# Mutating an antibody Fv against a Leptospira anti-sigma factor antagonist

Target, the anti-sigma factor antagonist from Leptospira: MNEDKIGIRSEEIGNKMIVHVQGNLDVHNTHKIEKDLLTLVSSSGKSVIFNLSEVPFISSAGLRLLVTTLRHCQEQKISIAICGLQPAVEKVFDIIGMQQLFTIYPDLDAALK

Starting Fv, with heavy (HC) and light (LC) chains each numbered sequentially: VH: QVQLVQSGAEVKKPGASVKVSCKASGYTFTRFIINWVRQATGQGLEWMGWIYIGKGDTGYAQKFQGRVTMTRNTSISTAYMELSSLRSEDTAVYYCARPLDPLRYDALGYWGQGTTVTVSS VL: QSVLTQPPSVSAAPGQKVTISCSGSSSNIGSNEVSWYQQLPGTAPKLLIYDSNKRASGIPDRFSGSKSGTSATLGITGLQTGDEADYYCGTGDESMALANVFGGGTKLTVL

All structures and binding effects here are a model's presumably sensible estimates, not measurements.

## Design 1: HC R104W + HC Y105W

In CDR-H3, Arg104 sits near the like-charged target Arg64, while Tyr105 touches target Ser60 and hydrogen-bonds to its backbone. Predicted affinity is essentially unchanged, so the starting design remains the incumbent. Both tryptophans pack against the target, perhaps offsetting a lost salt bridge between LC Glu33 and target Arg64.

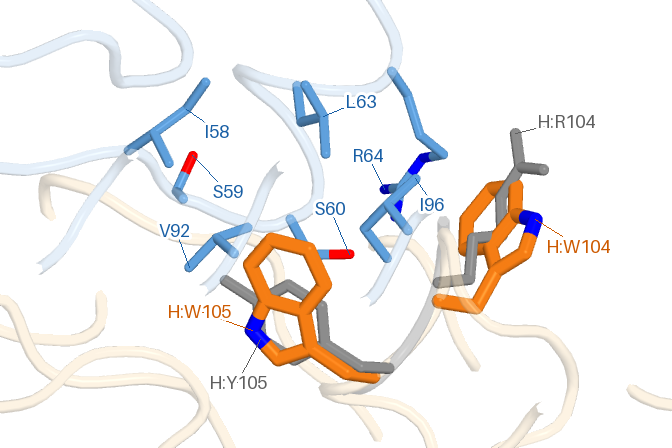
HC R104W + HC Y105W, with old side chains gray, new ones orange, and target residues including Ser60, Arg64 and Ile96 blue. These views use one predicted model apiece and draw its polar contacts as dashes; only those that persist from model to model count as bonds in the text.

## Design 2: HC L103Y + LC D51N

HC Leu103 rests against target Arg64 and Val67, and LC Asp51 salt-bridges that arginine. The design is predicted to bind worse. The tyrosine shifts to target Leu63 and Val67, and neutral asparagine loses the bridge, so a looser hold on Arg64 may be responsible.

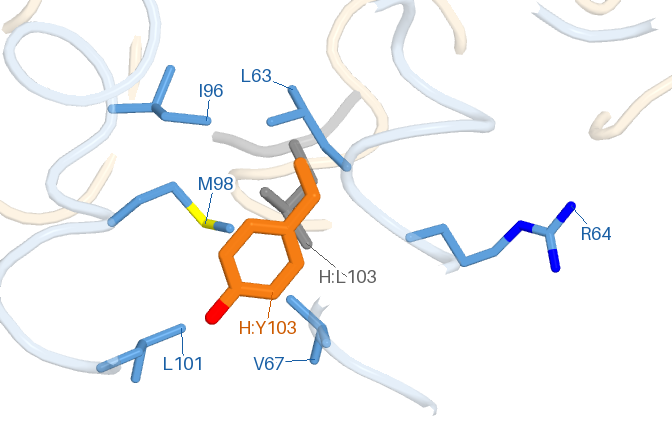
HC L103Y near target Leu63, Arg64 and Val67.

## Design 3: LC S31P + LC E33D

In CDR-L1, Ser31 shares a backbone hydrogen bond with target Val27, while Glu33 touches that valine and pairs with target Arg64. Predicted affinity increases, making this the incumbent. Those contacts survive, and LC Pro31 adds packing against target Asp26 and Phe57. LC Glu94 loses a hydrogen bond but also its closeness to target Asp26, so reduced repulsion may contribute.

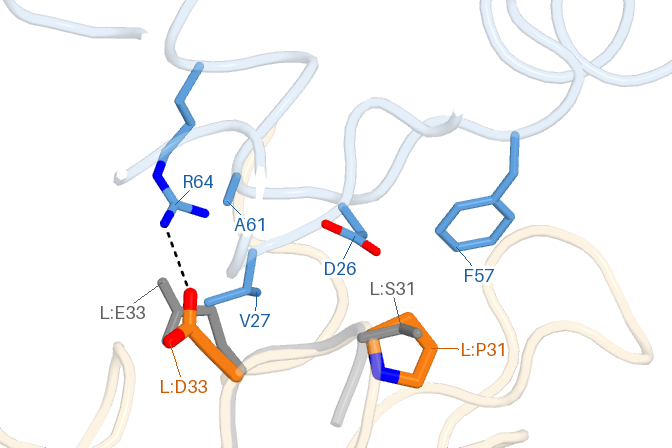
LC S31P + LC E33D beside target Asp26, Val27, Phe57 and Arg64.

## Design 4: HC Y52R + HC P102L

Tyr52 in CDR-H2 leans on target Ile95, and Pro102 in CDR-H3 grazes target Ile96. The pair is predicted to boost binding and is carried forward. HC Arg52 keeps the Ile95 contact while adding a salt bridge to target Asp94 and a hydrogen bond to its backbone. HC Leu102 still only grazes, but neighboring loop residues gain contacts, so either mutation could contribute.

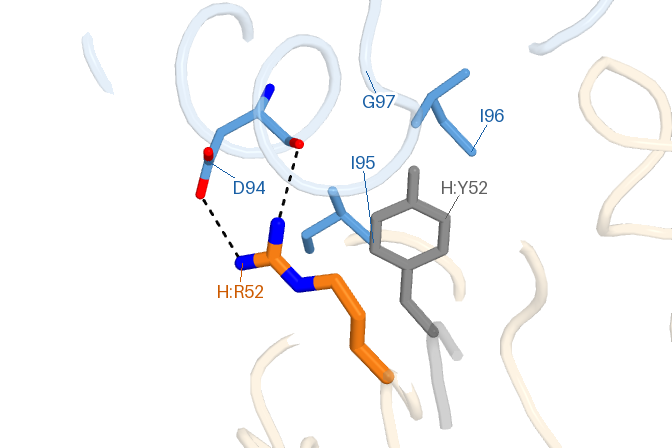
HC Y52R beside target Asp94 and Ile95.

## Design 5: LC G30S + LC K54E

Neither Gly30 in CDR-L1 nor Lys54 in CDR-L2 consistently touches the target. The mutations are predicted to be tolerated, without gain, and the incumbent stays. The replacements also lack lasting contacts, which probably explains the indifference.

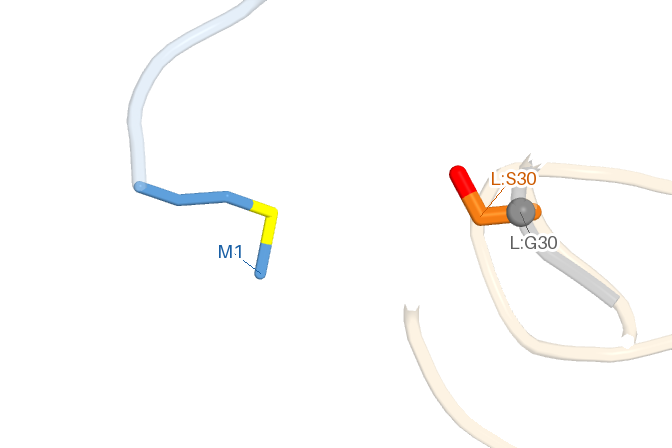
LC G30S with target Met1.

## Design 6: HC D106P + LC D51S + LC L98N

HC Asp106 hydrogen-bonds to target Ser60, LC Asp51 pairs with target Arg64, and Leu98 in CDR-L3 covers target Val92, Ile95 and Ile96. Predicted affinity decreases sharply. No reliable pose emerges, so the new contacts are unknown. Removing two charges and putting a polar group at a hydrophobic patch could all be costly.

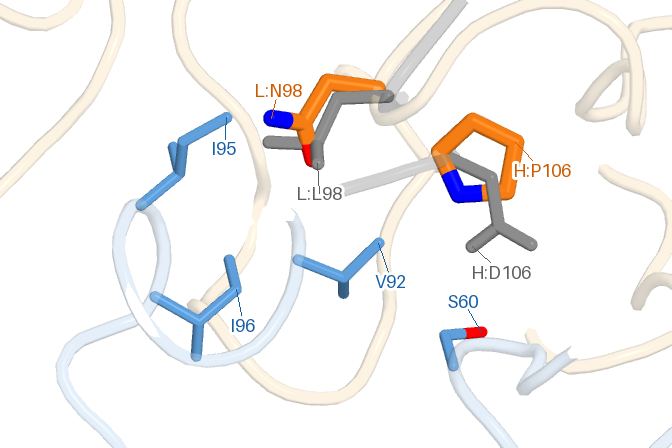
LC L98N + HC D106P, overlaid on the incumbent's pose, near target Ser60, Val92, Ile95 and Ile96.

## Design 7: HC R104Y + LC S26D

HC Arg104 now lies against target Arg64, while LC Ser26 has no lasting contact. This design is predicted to bind about equally well and is not kept. The tyrosine preserves the packing without the positive charge, suggesting that repulsion here costs little.

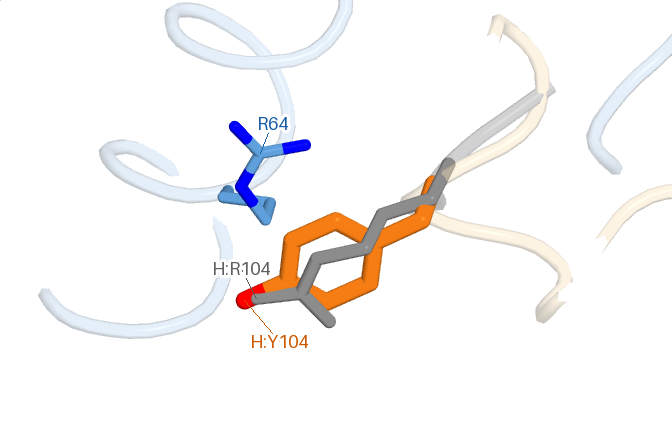
HC R104Y beside target Arg64.

## Design 8: HC R52H + HC K55S + LC S26P

HC Arg52 and Lys55 both salt-bridge target Asp94, whereas LC Ser26 lacks a partner. The design is predicted to bind much more weakly. The histidine touches target Ile95 and bonds to its backbone, but both bridges disappear, a likely cause of the decline.

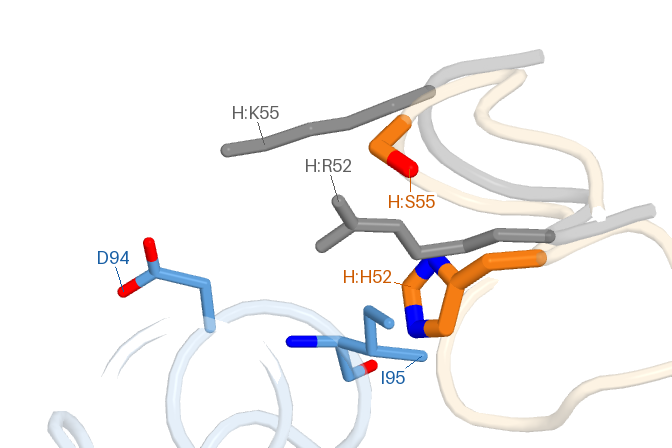
HC R52H + HC K55S near target Asp94 and Ile95.

## Design 9: HC L103I + LC P31G

HC Leu103 contacts target Arg64 and Val67, and LC Pro31 lies against target Asp26 and Phe57. These mutations are predicted to diminish binding. Isoleucine, which branches nearer the backbone, meets target Leu63 instead, and glycine retains only the backbone bond to target Val27. Poorer packing at either site could be responsible.

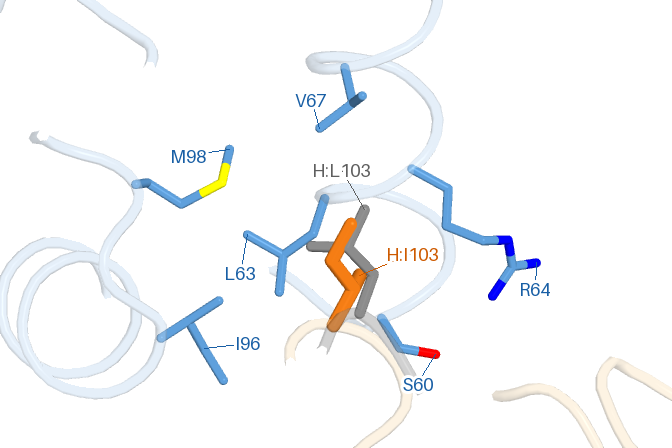
HC L103I among target Leu63, Arg64 and Val67.

## Design 10: HC R52Y + LC P31S

Two starting residues return, replacing HC Arg52, which engages target Asp94, and LC Pro31, which touches target Asp26 and Phe57. The reversal is predicted to be severely damaging. All those contacts vanish. HC Leu102 and LC Asp33 remain, so they apparently cannot sustain the earlier gains alone.

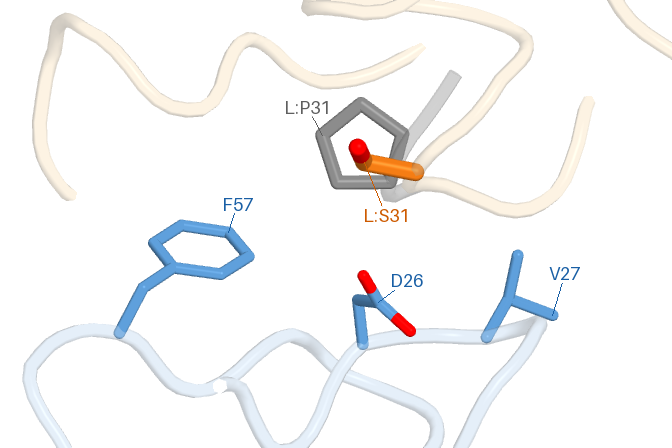
LC P31S beside target Asp26, Val27 and Phe57.

## Design 11: HC R52Y + HC R104H + LC P31S

The same reversions accompany a mutation of HC Arg104, which rests against target Arg64. Again, predicted affinity decreases greatly. The histidine hydrogen-bonds to Arg64 and LC Ser31 touches target Asp26, but these seem poor compensation for losing the target Asp94 bridge and Phe57 packing.

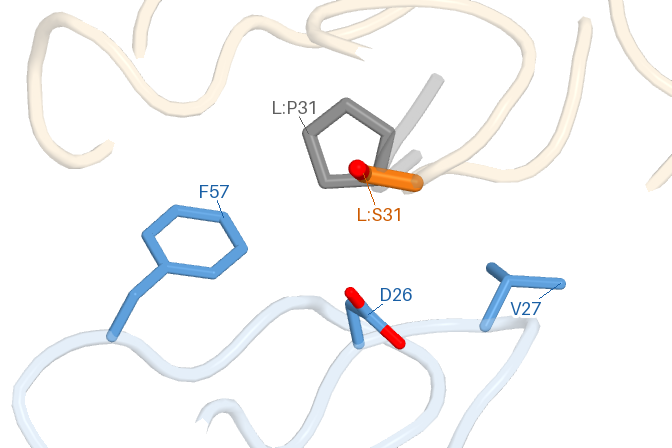
LC P31S with target Asp26, Val27 and Phe57.

## Design 12: HC F32Y + HC R52Y + HC R104H

Phe32 in CDR-H1 has no regular contact, while HC Arg52 and Arg104 meet target Asp94 and Arg64, respectively. This combination is predicted to bind far worse. HC Tyr32 finds no partner, and LC Pro31, though retained, loses target Phe57. The missing Asp94 bridge, shared with the previous two designs, is the leading suspect.

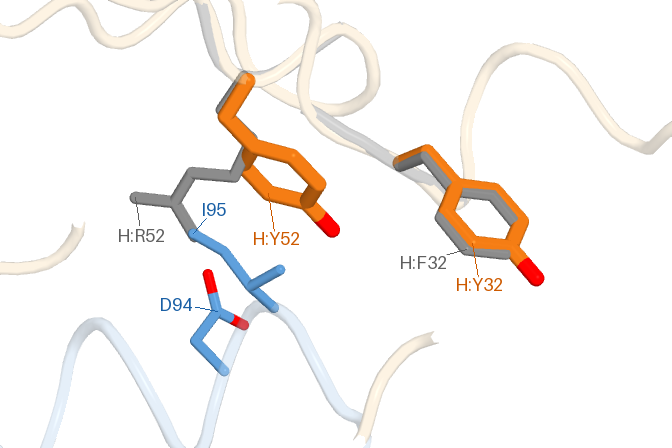
HC R52Y + HC F32Y near target Asp94 and Ile95, with the incumbent overlaid on the new pose.

## Design 13: HC D57E + LC N32Q

Asp57 in CDR-H2 just reaches target Lys91, and Asn32 in CDR-L1 skims target Val27, Phe57 and Ser59. The design is predicted to bind more weakly. The glutamate gains a bridge to Lys91 and the glutamine packs against Phe57, so added contacts alone mislead here. The longer acid also approaches target Asp94, where repulsion may outweigh them.

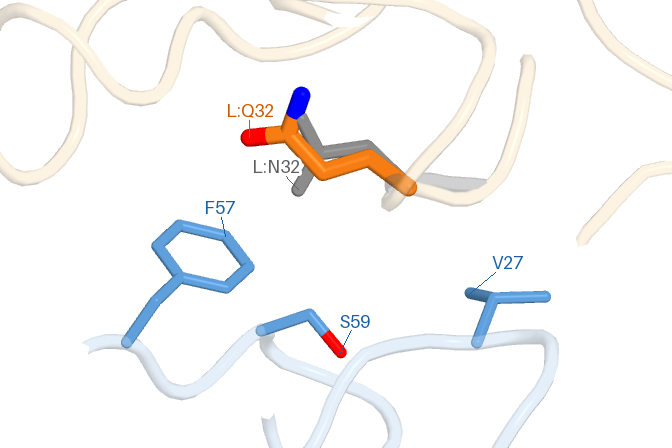
LC N32Q near target Val27, Phe57 and Ser59.

## Design 14: HC I33R + HC Y105I

Ile33 in CDR-H1 brushes target Ile95, while HC Tyr105 spans target Ser60, Leu63 and Ile96. The pair is predicted to diminish binding greatly. HC Ile105 makes only a backbone hydrogen bond with Ser60, and HC Arg33 brings charge near the target's two isoleucines. Lost aromatic packing and a poorly placed charge are both plausible causes.

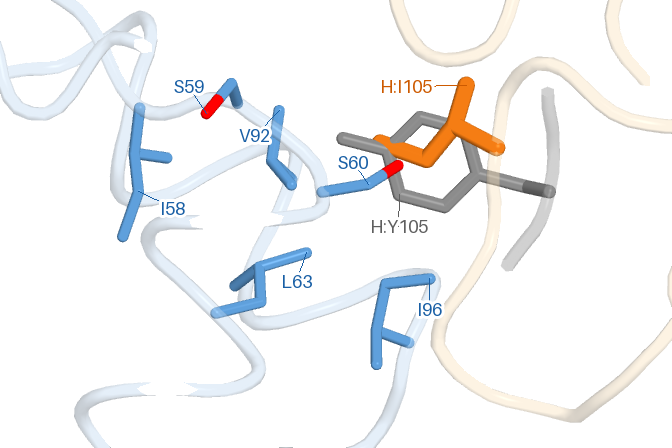
HC Y105I among target Ser60, Leu63 and Ile96.

## Design 15: HC L103Q + HC R104W + LC G30R

HC Leu103 and Arg104 both contact target Arg64, whereas LC Gly30 has no stable partner. The mutations are predicted to be highly damaging. The binder shifts, bringing both new HC residues against target Arg71 and breaking the bridge from HC Arg52 to target Asp94. Since Design 1 tolerates the tryptophan, losing the hydrophobic leucine or adding LC Arg30 seems the likelier trigger.

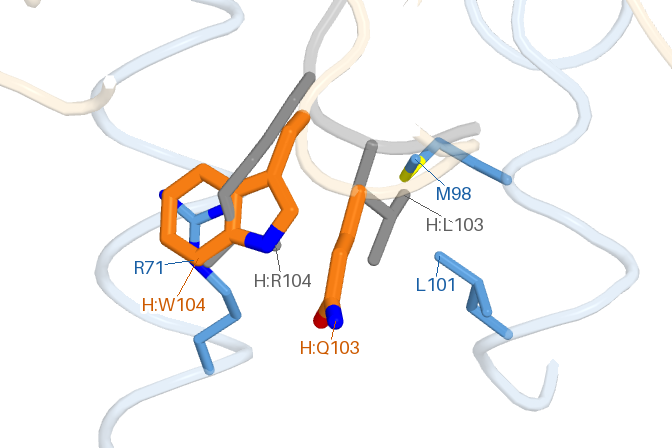
HC L103Q + HC R104W near target Arg71, Met98 and Leu101, with the incumbent overlaid on the new pose.

## Design 16: LC G30S + LC D51E + LC E94G

Asp51 in CDR-L2 pairs with target Arg64, while LC Gly30 and Glu94 lack persistent contacts. This design is predicted to bind more tightly and becomes the incumbent. LC Glu51 keeps the bridge and also packs against Arg64, LC Ser30 grazes target Val27, and LC Gly94 stays out of contact. CDR-H3 gains packing too, suggesting a snugger fit that cannot be assigned to one mutation.

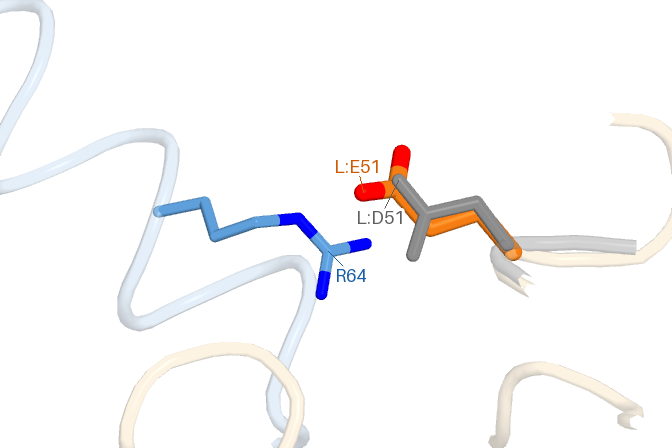
LC D51E beside target Arg64.

## Design 17: HC R52K + HC L102D + HC R104G

HC Arg52 bridges to target Asp94, HC Leu102 now packs against target Ile96, and HC Arg104 lies along target Arg64. Predicted affinity decreases steeply. Lysine keeps the charge but misses Asp94, aspartate scarcely meets the hydrophobic Ile96, and glycine gives up the Arg64 packing. These losses probably outweigh a new bridge from HC Asp101 to target Arg64.

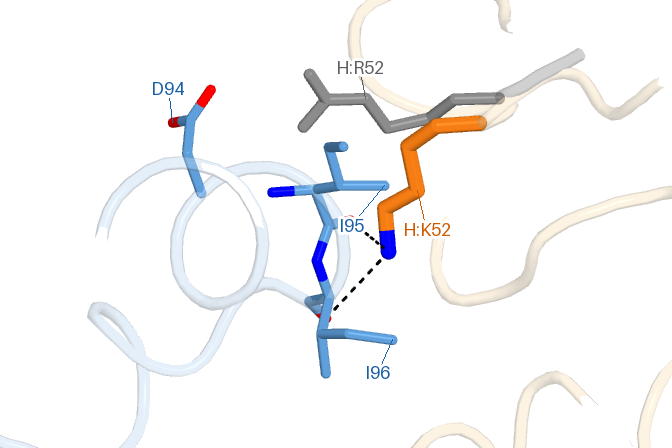
HC R52K near target Asp94, Ile95 and Ile96.

## The final design and what the target wants

Design 16 is the overall best and is predicted to bind far better than the start. It carries HC Y52R + HC P102L + LC G30S + LC S31P + LC E33D + LC D51E + LC E94G.

Final sequence: VH: QVQLVQSGAEVKKPGASVKVSCKASGYTFTRFIINWVRQATGQGLEWMGWIRIGKGDTGYAQKFQGRVTMTRNTSISTAYMELSSLRSEDTAVYYCARPLDLLRYDALGYWGQGTTVTVSS VL: QSVLTQPPSVSAAPGQKVTISCSGSSSNISPNDVSWYQQLPGTAPKLLIYESNKRASGIPDRFSGSKSGTSATLGITGLQTGDEADYYCGTGDGSMALANVFGGGTKLTVL

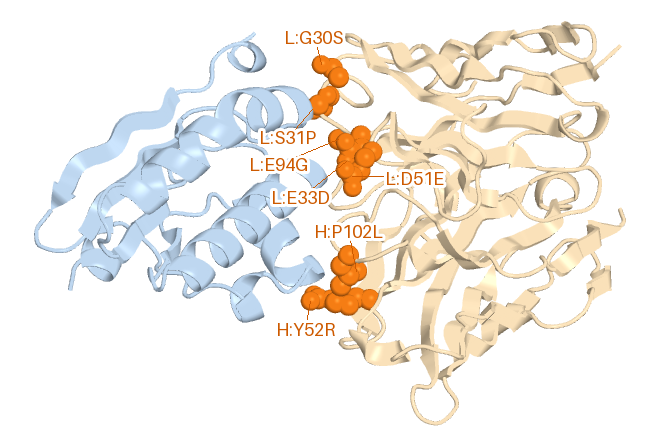
The final complex, with the target pale blue, the binder pale orange and side chains that differ from the start as orange spheres.

The predictions favor complementary charges at two sites. Target Asp94 is best served by HC Arg52 alongside Lys55, since tyrosine, histidine and even lysine at HC 52 miss the bridge. Target Arg64 takes acids, LC Asp33 and Glu51, while neighboring HC 104 can accept an aromatic residue.

Elsewhere, the predictions favor close hydrophobic packing: HC Trp50, HC Leu102 and LC Leu98 around target Ile95 and Ile96, HC Leu103 against target Leu63 and Val67, a large aromatic at HC 105 over target Ser60, and LC Pro31 against target Phe57.

Because the mutations come in groups, these individual preferences remain inferences. Together, the predictions argue against removing the salt bridges, extending an acid toward target Asp94, reshaping HC Leu103, or putting polar side chains against the hydrophobic patch.